Our target was a PaaI family thioesterase from Pseudomonadota, possibly just one domain of the protein. The site combined a helix, the loop after it, and neighbouring strands and loops.

The target sequence was: MGAVHVRPEDGVVRVRMVPEVRHSNLREHMHGGALLGFMDMALFAAVRGFGVLTAGPASTIDLSAQFISGAELSEPLEARVELLRETGRMLFLRGLIVQSHGNVASFSGTVRKPPAR

We began with this antibody Fv: VH: EVQLQESGPSLVKPSQTLSLTCSVTGDSITSHYWSWIRKFPGNKLEYMGYISRDGDTDYHPSLKSRISITRDTSKNQHYLQLSSVTTEDTATYYCANQYFDYWGEGTLVTVSA VL: DIVLTQSPATLSVTPGDSVSLSCRASQSVLNFLHWYQQKSHESPRLLIKYADELESGIPSRFSGSGSGTDFTLSINSVETEDFGMYFCQQLFFGPVTFGGGTKLEIK

The predicted pose of the binder on its target:
């Protein structure tokens, strides 16, 4: 996994990852499974970037994605994640993955907070 | 500009409940998460827990049986209660926002007989 | 819980020296590490957020670097107002934890 940076700004958390060659497909682009992995990481990182500091691990309930264009291995991926709503048990988020050439993917997800202990 | 100020008794006896108020000006407490942190003698900092903008709480596991964070949105205040205190709860108590860029001035609470 | 180990515990310097303070995490916290300054009888003051981002209003002589487990706060040409305690804080794993601090004092 490449380096990850989080910078909250104007209701958006930015999560950046540098792709590694082991993430590539036969066409020299990041394959869809690796992008889904980044989206899941981005959801969790964004929860922390929004200042939701739960004491235990949270779990992804669902993740829905649209792959828009190929992800280039030569430049960072940036997920721009919004927190749509937080309830006592759930976090609802959406994100857009971009590179310099444009939109790579869009996604949405639901994260469940750990049960009270 | 957001400003926070802790207040409450500076001396508490063992087995009693420590009760503190964080007064917030410059923004509504329903717009942010608010945390409590304490600093022990010897400069050890401990995160205690938070209250969310919707009033949900989450606490450090070691404190969960003794801690309560509540709020009064009409007074723009949130409150820390820590029950069954011992001398080991002597510390300076701070409130802060969710990003830790705004801190209160802190209040020293001494627990002694 | 994630343990943050700061070193050295005390650093004695003359104003004008350049220094580096270390913070090591017991496991990777990505870049979710903040640095604070705390002077006597004051509250903590945020200096660096997310390992390397200078907080607004903090002098440019402060900088941060690192990611994962090894982090550094650097002060280029220490000034007399810089003496005090410095703490690191991780915010990736719950619960949030702080380092034990480094005291920066005049030689």
């Amino acid at each position: 996994m490449g380096a990850v940076h989080v910078r909250p700004e104007d209701g958006v958390v930015r999560v950046r990852m540098v792709p590694e060659v082991r993430h590539s497909n036969l066409r020299e682009h990041m394959h869809g499974g690796a992008l889904l992995g980044f989206m899941d990481m981005a959801l969790f990182a964004a929860v922390r970037g929004f200042g939701v500091l739960t004491a235990g691990p949270a779990s992804t309930i669902d993740l829905s994605a649209q792959f828009i264009s190929g992800a280039e291995l030569s430049e960072p991926l940036e997920a721009r994640v919004e927190l749509l709503r937080e309830t006592g048990r759930m976090l609802f988020l959406r994100g857009l993955i971009v590179q310099s050439h444009g939109n790579v993917a869009s996604f949405s997800g639901t994260v469940r907070k750990p049960p009270a202990r | 500009e957001v400003q926070l100020q802790e207040s409450g008794p500076s001396l508490v006896k063992p087995s009693q409940t420590l009760s503190l108020t964080c007064s917030v000006t410059g923004d509504s407490i329903t717009s942010h998460y608010w945390s409590w942190i304490r600093k022990f003698p010897g400069n050890k900092l401990e995160y205690m827990g938070y209250i969310s903008r919707d009033g949900d709480t989450d606490y450090h596991p070691s404190l969960k049986s003794r801690i309560s964070i509540t709020r009064d949105t009409s007074k723009n205040q949130h409150y820390l209660q820590l029950s069954s205190v011992t001398t080991e709860d002597t510390a300076t108590y701070y409130c802060a926002n969710q990003y830790f860029d705004y801190w209160g001035e802190g209040t020293l609470v001494t627990v002694s007989a | 819980d994630i343990v943050l180990t700061q070193s050295p515990a005390t650093l004695s310097v003359t104003p004008g020296d350049s220094v580096s303070l270390s913070c090591r995490a017991s496991q990777s916290v990505l870049n979710f590490l903040h640095w604070y300054q705390q002077k006597s009888h004051e509250s903590p003051r945020l200096l660096i957020k997310y390992a390397d981002e200078l907080e607004s209003g903090i002098p440019s002589r402060f900088s941060g670097s690192g990611s994962g487990t090894d982090f550094t706060l650097s002060i280029n040409s220490v000034e007399t107002e810089d003496f005090g305690m410095y703490f690191c804080q991780q915010l990736f794993f719950g619960p949030v934890t702080f380092g034990g601090g480094t005291k920066l004092e005049i030689k």

Every structure and binding outcome here was predicted by computer, and none was measured. Numbering runs sequentially along each chain. I'll mark antibody residues VH or VL, so unmarked residues belong to the target.

VL faced V4 to P8 and helix residues F44 and R48, while VH covered F50 to A55 and E86. A script chose the changes, always applying them to the running best.

## Step 1

VH Y33K replaced a CDR-H1 tyrosine that lay against V52 and hydrogen-bonded to E86, and VL P95M replaced a proline grazing A55. In our computational screen, the pair was predicted to weaken binding greatly. No reliable pose emerged, so contacts could not explain why, though lysine may have been a poor substitute for the ring.

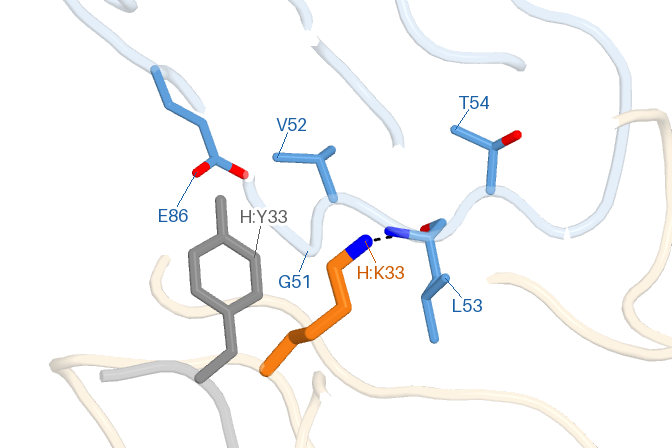
VH Y33K is shown near V52 and E86, with the old side chain gray, the new one orange and target residues blue. These views use one predicted model apiece and draw its polar contacts as dashes; some don't hold up in repeat predictions, and the text doesn't count them.

## Step 2

VH Q98W, VL F92E and VL G94I altered both CDR3 loops. The glutamine had hydrogen-bonded to the F50 backbone, the phenylalanine rested on F44, and the glycine skimmed R48, T54 and A55. The model suggested that affinity ended up far lower, and offered no dependable pose. Crowding, or charge beside F44, may have been responsible.

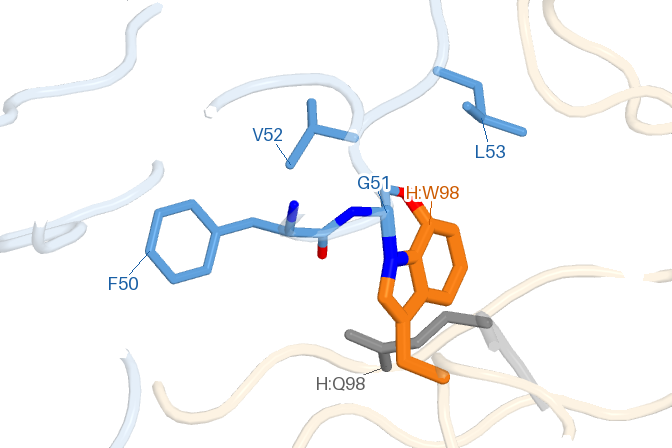
VH Q98W is shown with F50 through L53.

## Step 3

We next tried VH D54F, VH Y99H and VL L91I. The CDR-H2 aspartate had hardly reached E86, the tyrosine had contacted G51 and hydrogen-bonded to the F50 backbone, and the leucine had brushed R48 and L53. This variant was expected to bind more tightly, and became the running best.

VH F54 now lay across E86, T87 and G88, and VH D56 reached G88. VH H99 kept only its packing against F50, while VL I91 met L53 and made a backbone hydrogen bond to R48. The added packing probably outweighed the losses, although no change was tested alone.

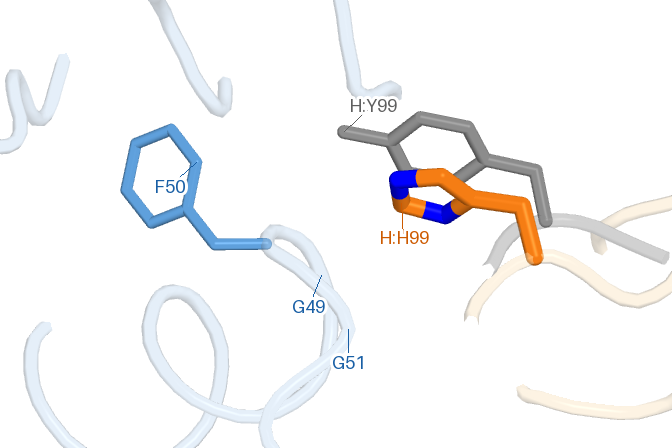
VH Y99H is shown beside G49, F50 and G51.

## Step 4

VH Y33W and VH Y50F replaced two tyrosines, the first now hydrogen-bonded to both E86 and K113, the second resting on L53 and T54. Our screen predicted much weaker binding. Both new rings kept their packing, but the hydrogen bonds to E86 and K113 vanished, as did that from VL I91 to R48. Aromatic bulk alone apparently could not satisfy this charged patch.

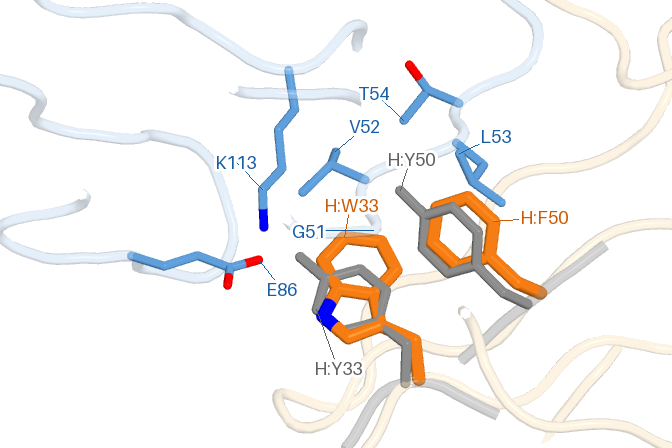
VH Y33W and VH Y50F are shown with V52, L53, T54, E86 and K113.

## Step 5

VH F54Y added a hydroxyl to the ring covering E86 to G88, and VH Y59I replaced a tyrosine just touching A55. Modelled affinity fell far below that of the running best. VH Y54 gained a hydrogen bond to the E86 backbone, but VH D56, VH D58 and VL I91 lost packing against G88, T54 and L53, respectively. The new bond may have come at the expense of the wider fit.

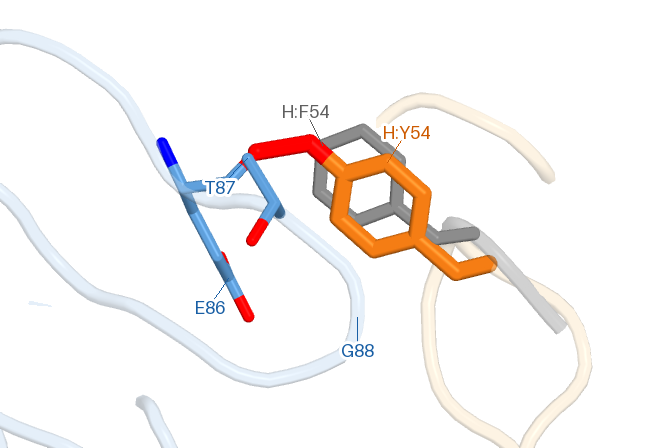
VH F54Y is shown with E86, T87 and G88.

## Step 6

VH Y33P replaced the tyrosine linking E86 and K113, and VL F32H replaced a CDR-L1 ring against V6, A45 and R48. The variant was expected to bind much more weakly. Proline only grazed G51, histidine lost R48, and VH Q98 lost its bond to F50. Stripping away the tyrosine's contacts probably hurt, and proline may also have distorted the backbone.

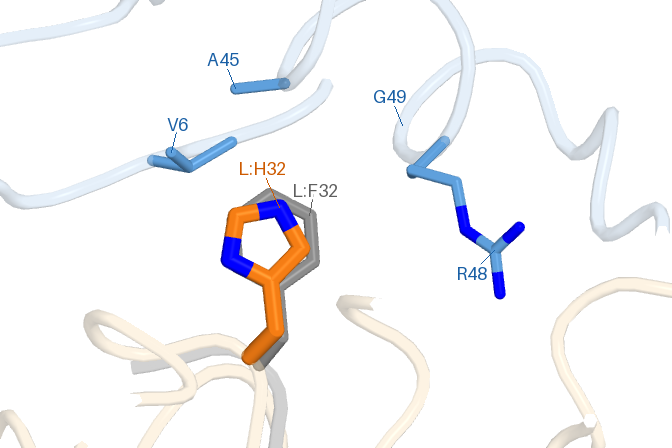
VL F32H is shown among V6, A45 and R48.

## Step 7

VH F54D restored the original aspartate where phenylalanine had covered E86 to G88. With it came VL L30F and VL I91K, at positions touching V4 and L53. Together they were predicted to weaken binding severely. Without a trustworthy pose, we could only suspect the lost ring and a charge placed beside hydrophobic L53.

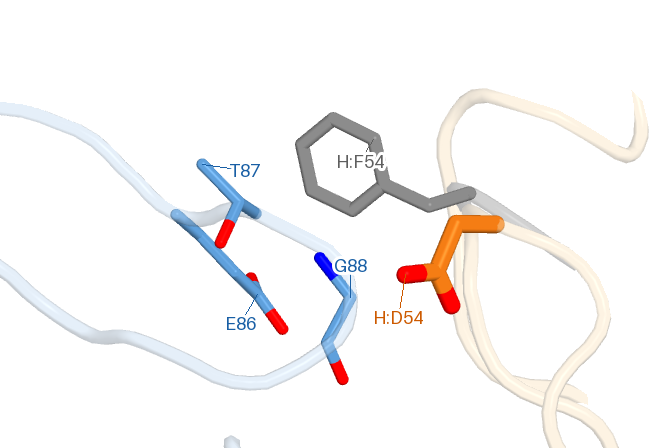
VH F54D is shown next to E86, T87 and G88.

## Step 8

VH Y33K returned, now with VH R53L. Both old residues had engaged E86, through a hydrogen bond and a salt bridge respectively. The model put affinity far lower than before and could not place the antibody with confidence. Lysine's positive charge seemingly did not make up for removing both partners of E86.

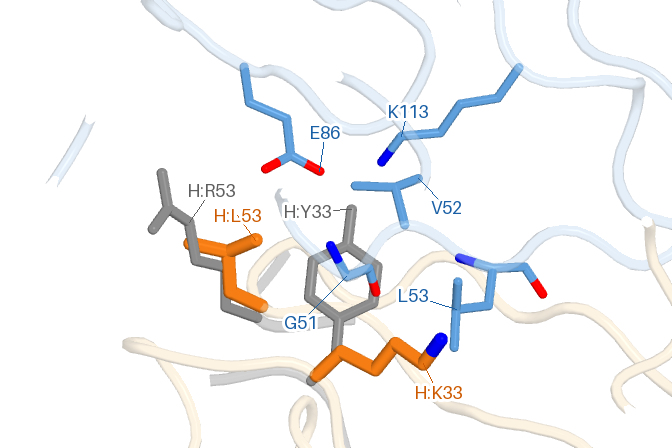
VH Y33K and VH R53L are shown laid onto the earlier design's pose, near V52, E86 and K113.

## Step 9

VH Y33E and VH Y50I replaced the tyrosines lying along V52 to T54, while VL D52Q replaced an aspartate by then only brushing H5. We could expect this variant to bind far less tightly. VH E33 sat close to E86, VH I50 scarcely reached L53, and VL Q52 made no lasting contact. Repulsion between the glutamates and lost packing were plausible causes.

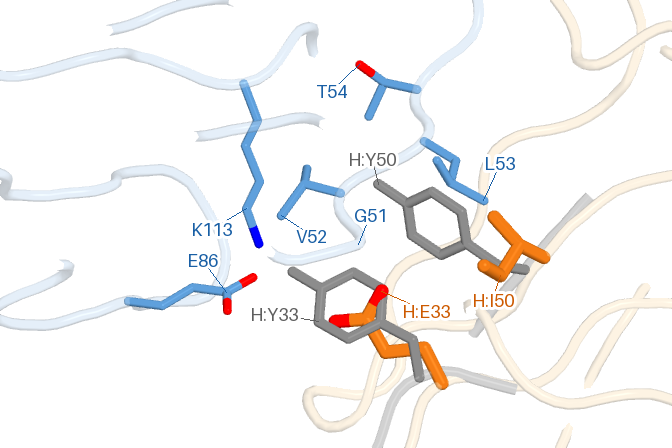
VH Y33E and VH Y50I are shown with V52, L53, T54 and E86.

## Step 10

Here we combined VH Q98T, VH F100Y and VL N31H. The glutamine had bonded to the F50 backbone, the phenylalanine leaned on L53, and the asparagine touched H5 and bonded to the V6 backbone. In our screen, predicted binding weakened sharply.

Threonine bonded to the G51 backbone instead, tyrosine kept L53, and histidine had no stable partner. Despite new contacts elsewhere, the links from VH R53 to E86 and VH Y33 to K113 broke, suggesting a less favorable seating of VH.

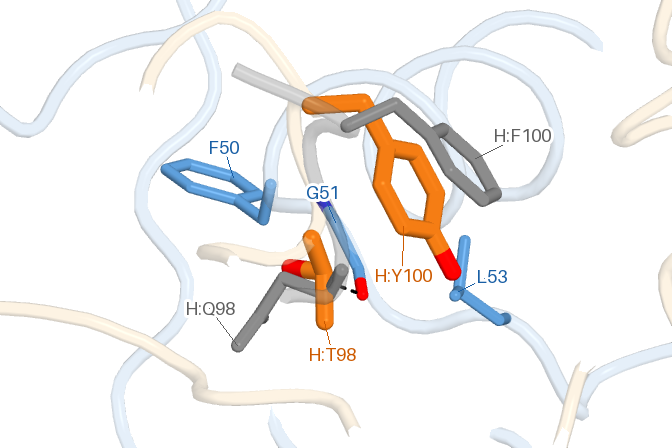
VH Q98T and VH F100Y are shown with F50, G51 and L53.

## Step 11

VH S31N changed a serine with no persistent target contact, and VL F32L changed the ring against V6, A45 and R48. The model suggested higher affinity than before, and both changes joined the running best.

Leucine kept V6 and R48 but gave up A45, and the asparagine stayed unengaged, so the contacts did not explain the gain. Perhaps a smaller nonpolar side chain fitted better beside R48, which histidine had failed to hold, but either change could have contributed.

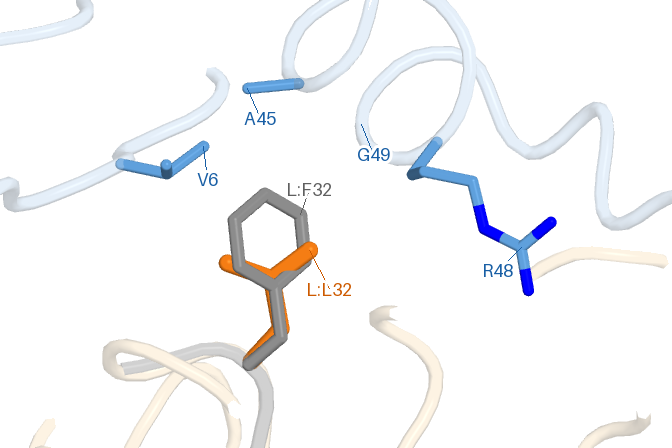
VL F32L is shown among V6, A45 and R48.

## Step 12

VL E53D shortened a glutamate salt-bridged to R7, while VL I91F and VL F93Q replaced residues resting on L53 and F44. The variant was expected to bind more weakly than the running best. Aspartate touched R7 without the bridge, phenylalanine lost L53, and glutamine left F44. Shorter reach and poorer hydrophobic fit probably both counted.

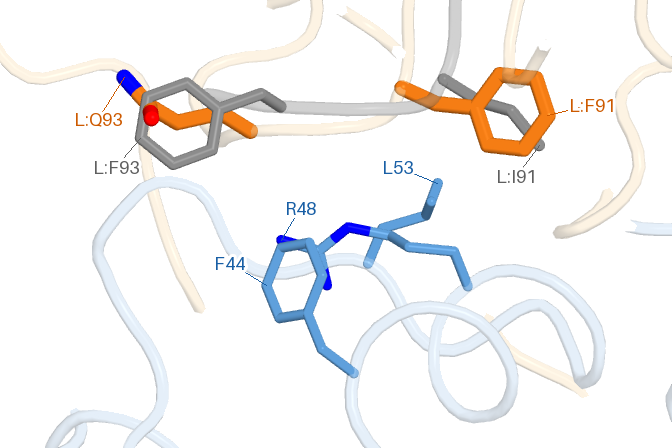
VL I91F and VL F93Q are shown with F44, R48 and L53.

## Step 13

VH D58M replaced an aspartate touching T54 and hydrogen-bonded to the A55 backbone. VH H99K and VL F92Y altered rings against F50 and F44. Our screen predicted a large loss of binding. Methionine touched A55 without the bond and lysine left F50, whereas tyrosine preserved the old contacts. That made the VH changes the likelier causes, though none was isolated.

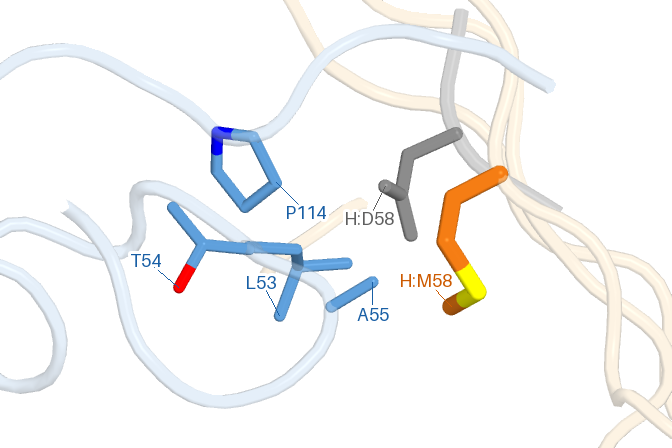
VH D58M is shown near T54, A55 and P114.

## Step 14

VH R53N and VH D56S neutralized CDR-H2 residues that had formed salt bridges with E86 and K113, respectively. Modelled affinity came out lower than before. The new side chains only skimmed those partners, VH Y33 lost its bond to K113, and VH F54 slipped off G88. The paired charges had probably helped hold this region together.

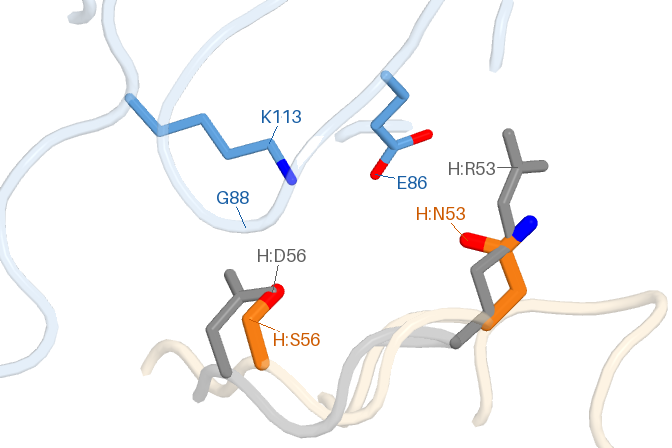
VH R53N and VH D56S are shown with E86, G88 and K113.

## Step 15

VH F100T and VL Y50S put small polar residues where rings had met L53 and P8. This variant was expected to bind much more weakly. Threonine hardly reached L53, serine merely brushed V6, and the salt bridge from VL E53 to R7 disappeared. The smaller side chains probably left gaps that new hydrogen bonds elsewhere could not offset.

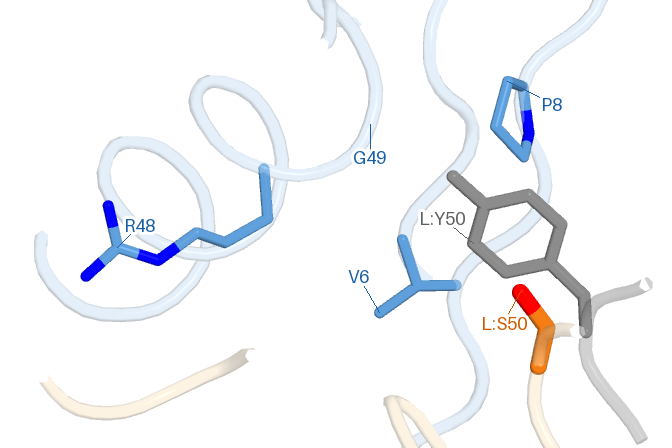
VL Y50S is shown near V6, P8 and R48.

The best design overall came from step 11. It carried VH S31N, VH D54F, VH Y99H, VL F32L and VL L91I, and was predicted to bind far more tightly than the start, with a confidently modelled interface.

Its sequence was: VH: EVQLQESGPSLVKPSQTLSLTCSVTGDSITNHYWSWIRKFPGNKLEYMGYISRFGDTDYHPSLKSRISITRDTSKNQHYLQLSSVTTEDTATYYCANQHFDYWGEGTLVTVSA VL: DIVLTQSPATLSVTPGDSVSLSCRASQSVLNLLHWYQQKSHESPRLLIKYADELESGIPSRFSGSGSGTDFTLSINSVETEDFGMYFCQQIFFGPVTFGGGTKLEIK

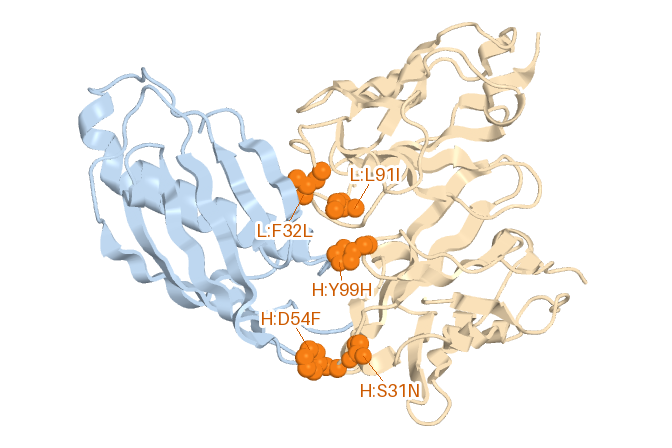
The whole final complex is shown with the target pale blue, the binder pale orange and side chains that differ from the start as orange spheres.

So what did this target want? Because changes always came in groups, the lessons for single positions remained inferences. Around E86 and K113, the predictions favored tyrosine at VH 33, hydrogen-bonding to both, supported by the complementary charges of VH R53 and VH D56 and by phenylalanine at VH 54.

Along F50 to A55, they favored rings at VH 50, VH 99 and VH 100, with VH Q98 and VH D58 bonding to the target's backbone. On the VL side, they favored leucine at VL 32 against V6 and R48, isoleucine at VL 91 against L53, and phenylalanines at VL 92 and VL 93 against F44, plus VL N31 bonding to the V6 backbone and VL E53 reaching R7.

They argued against replacing VH Y33, shortening or neutralizing salt-bridge partners, putting charges beside hydrophobic residues, and trading interface rings for small polar side chains.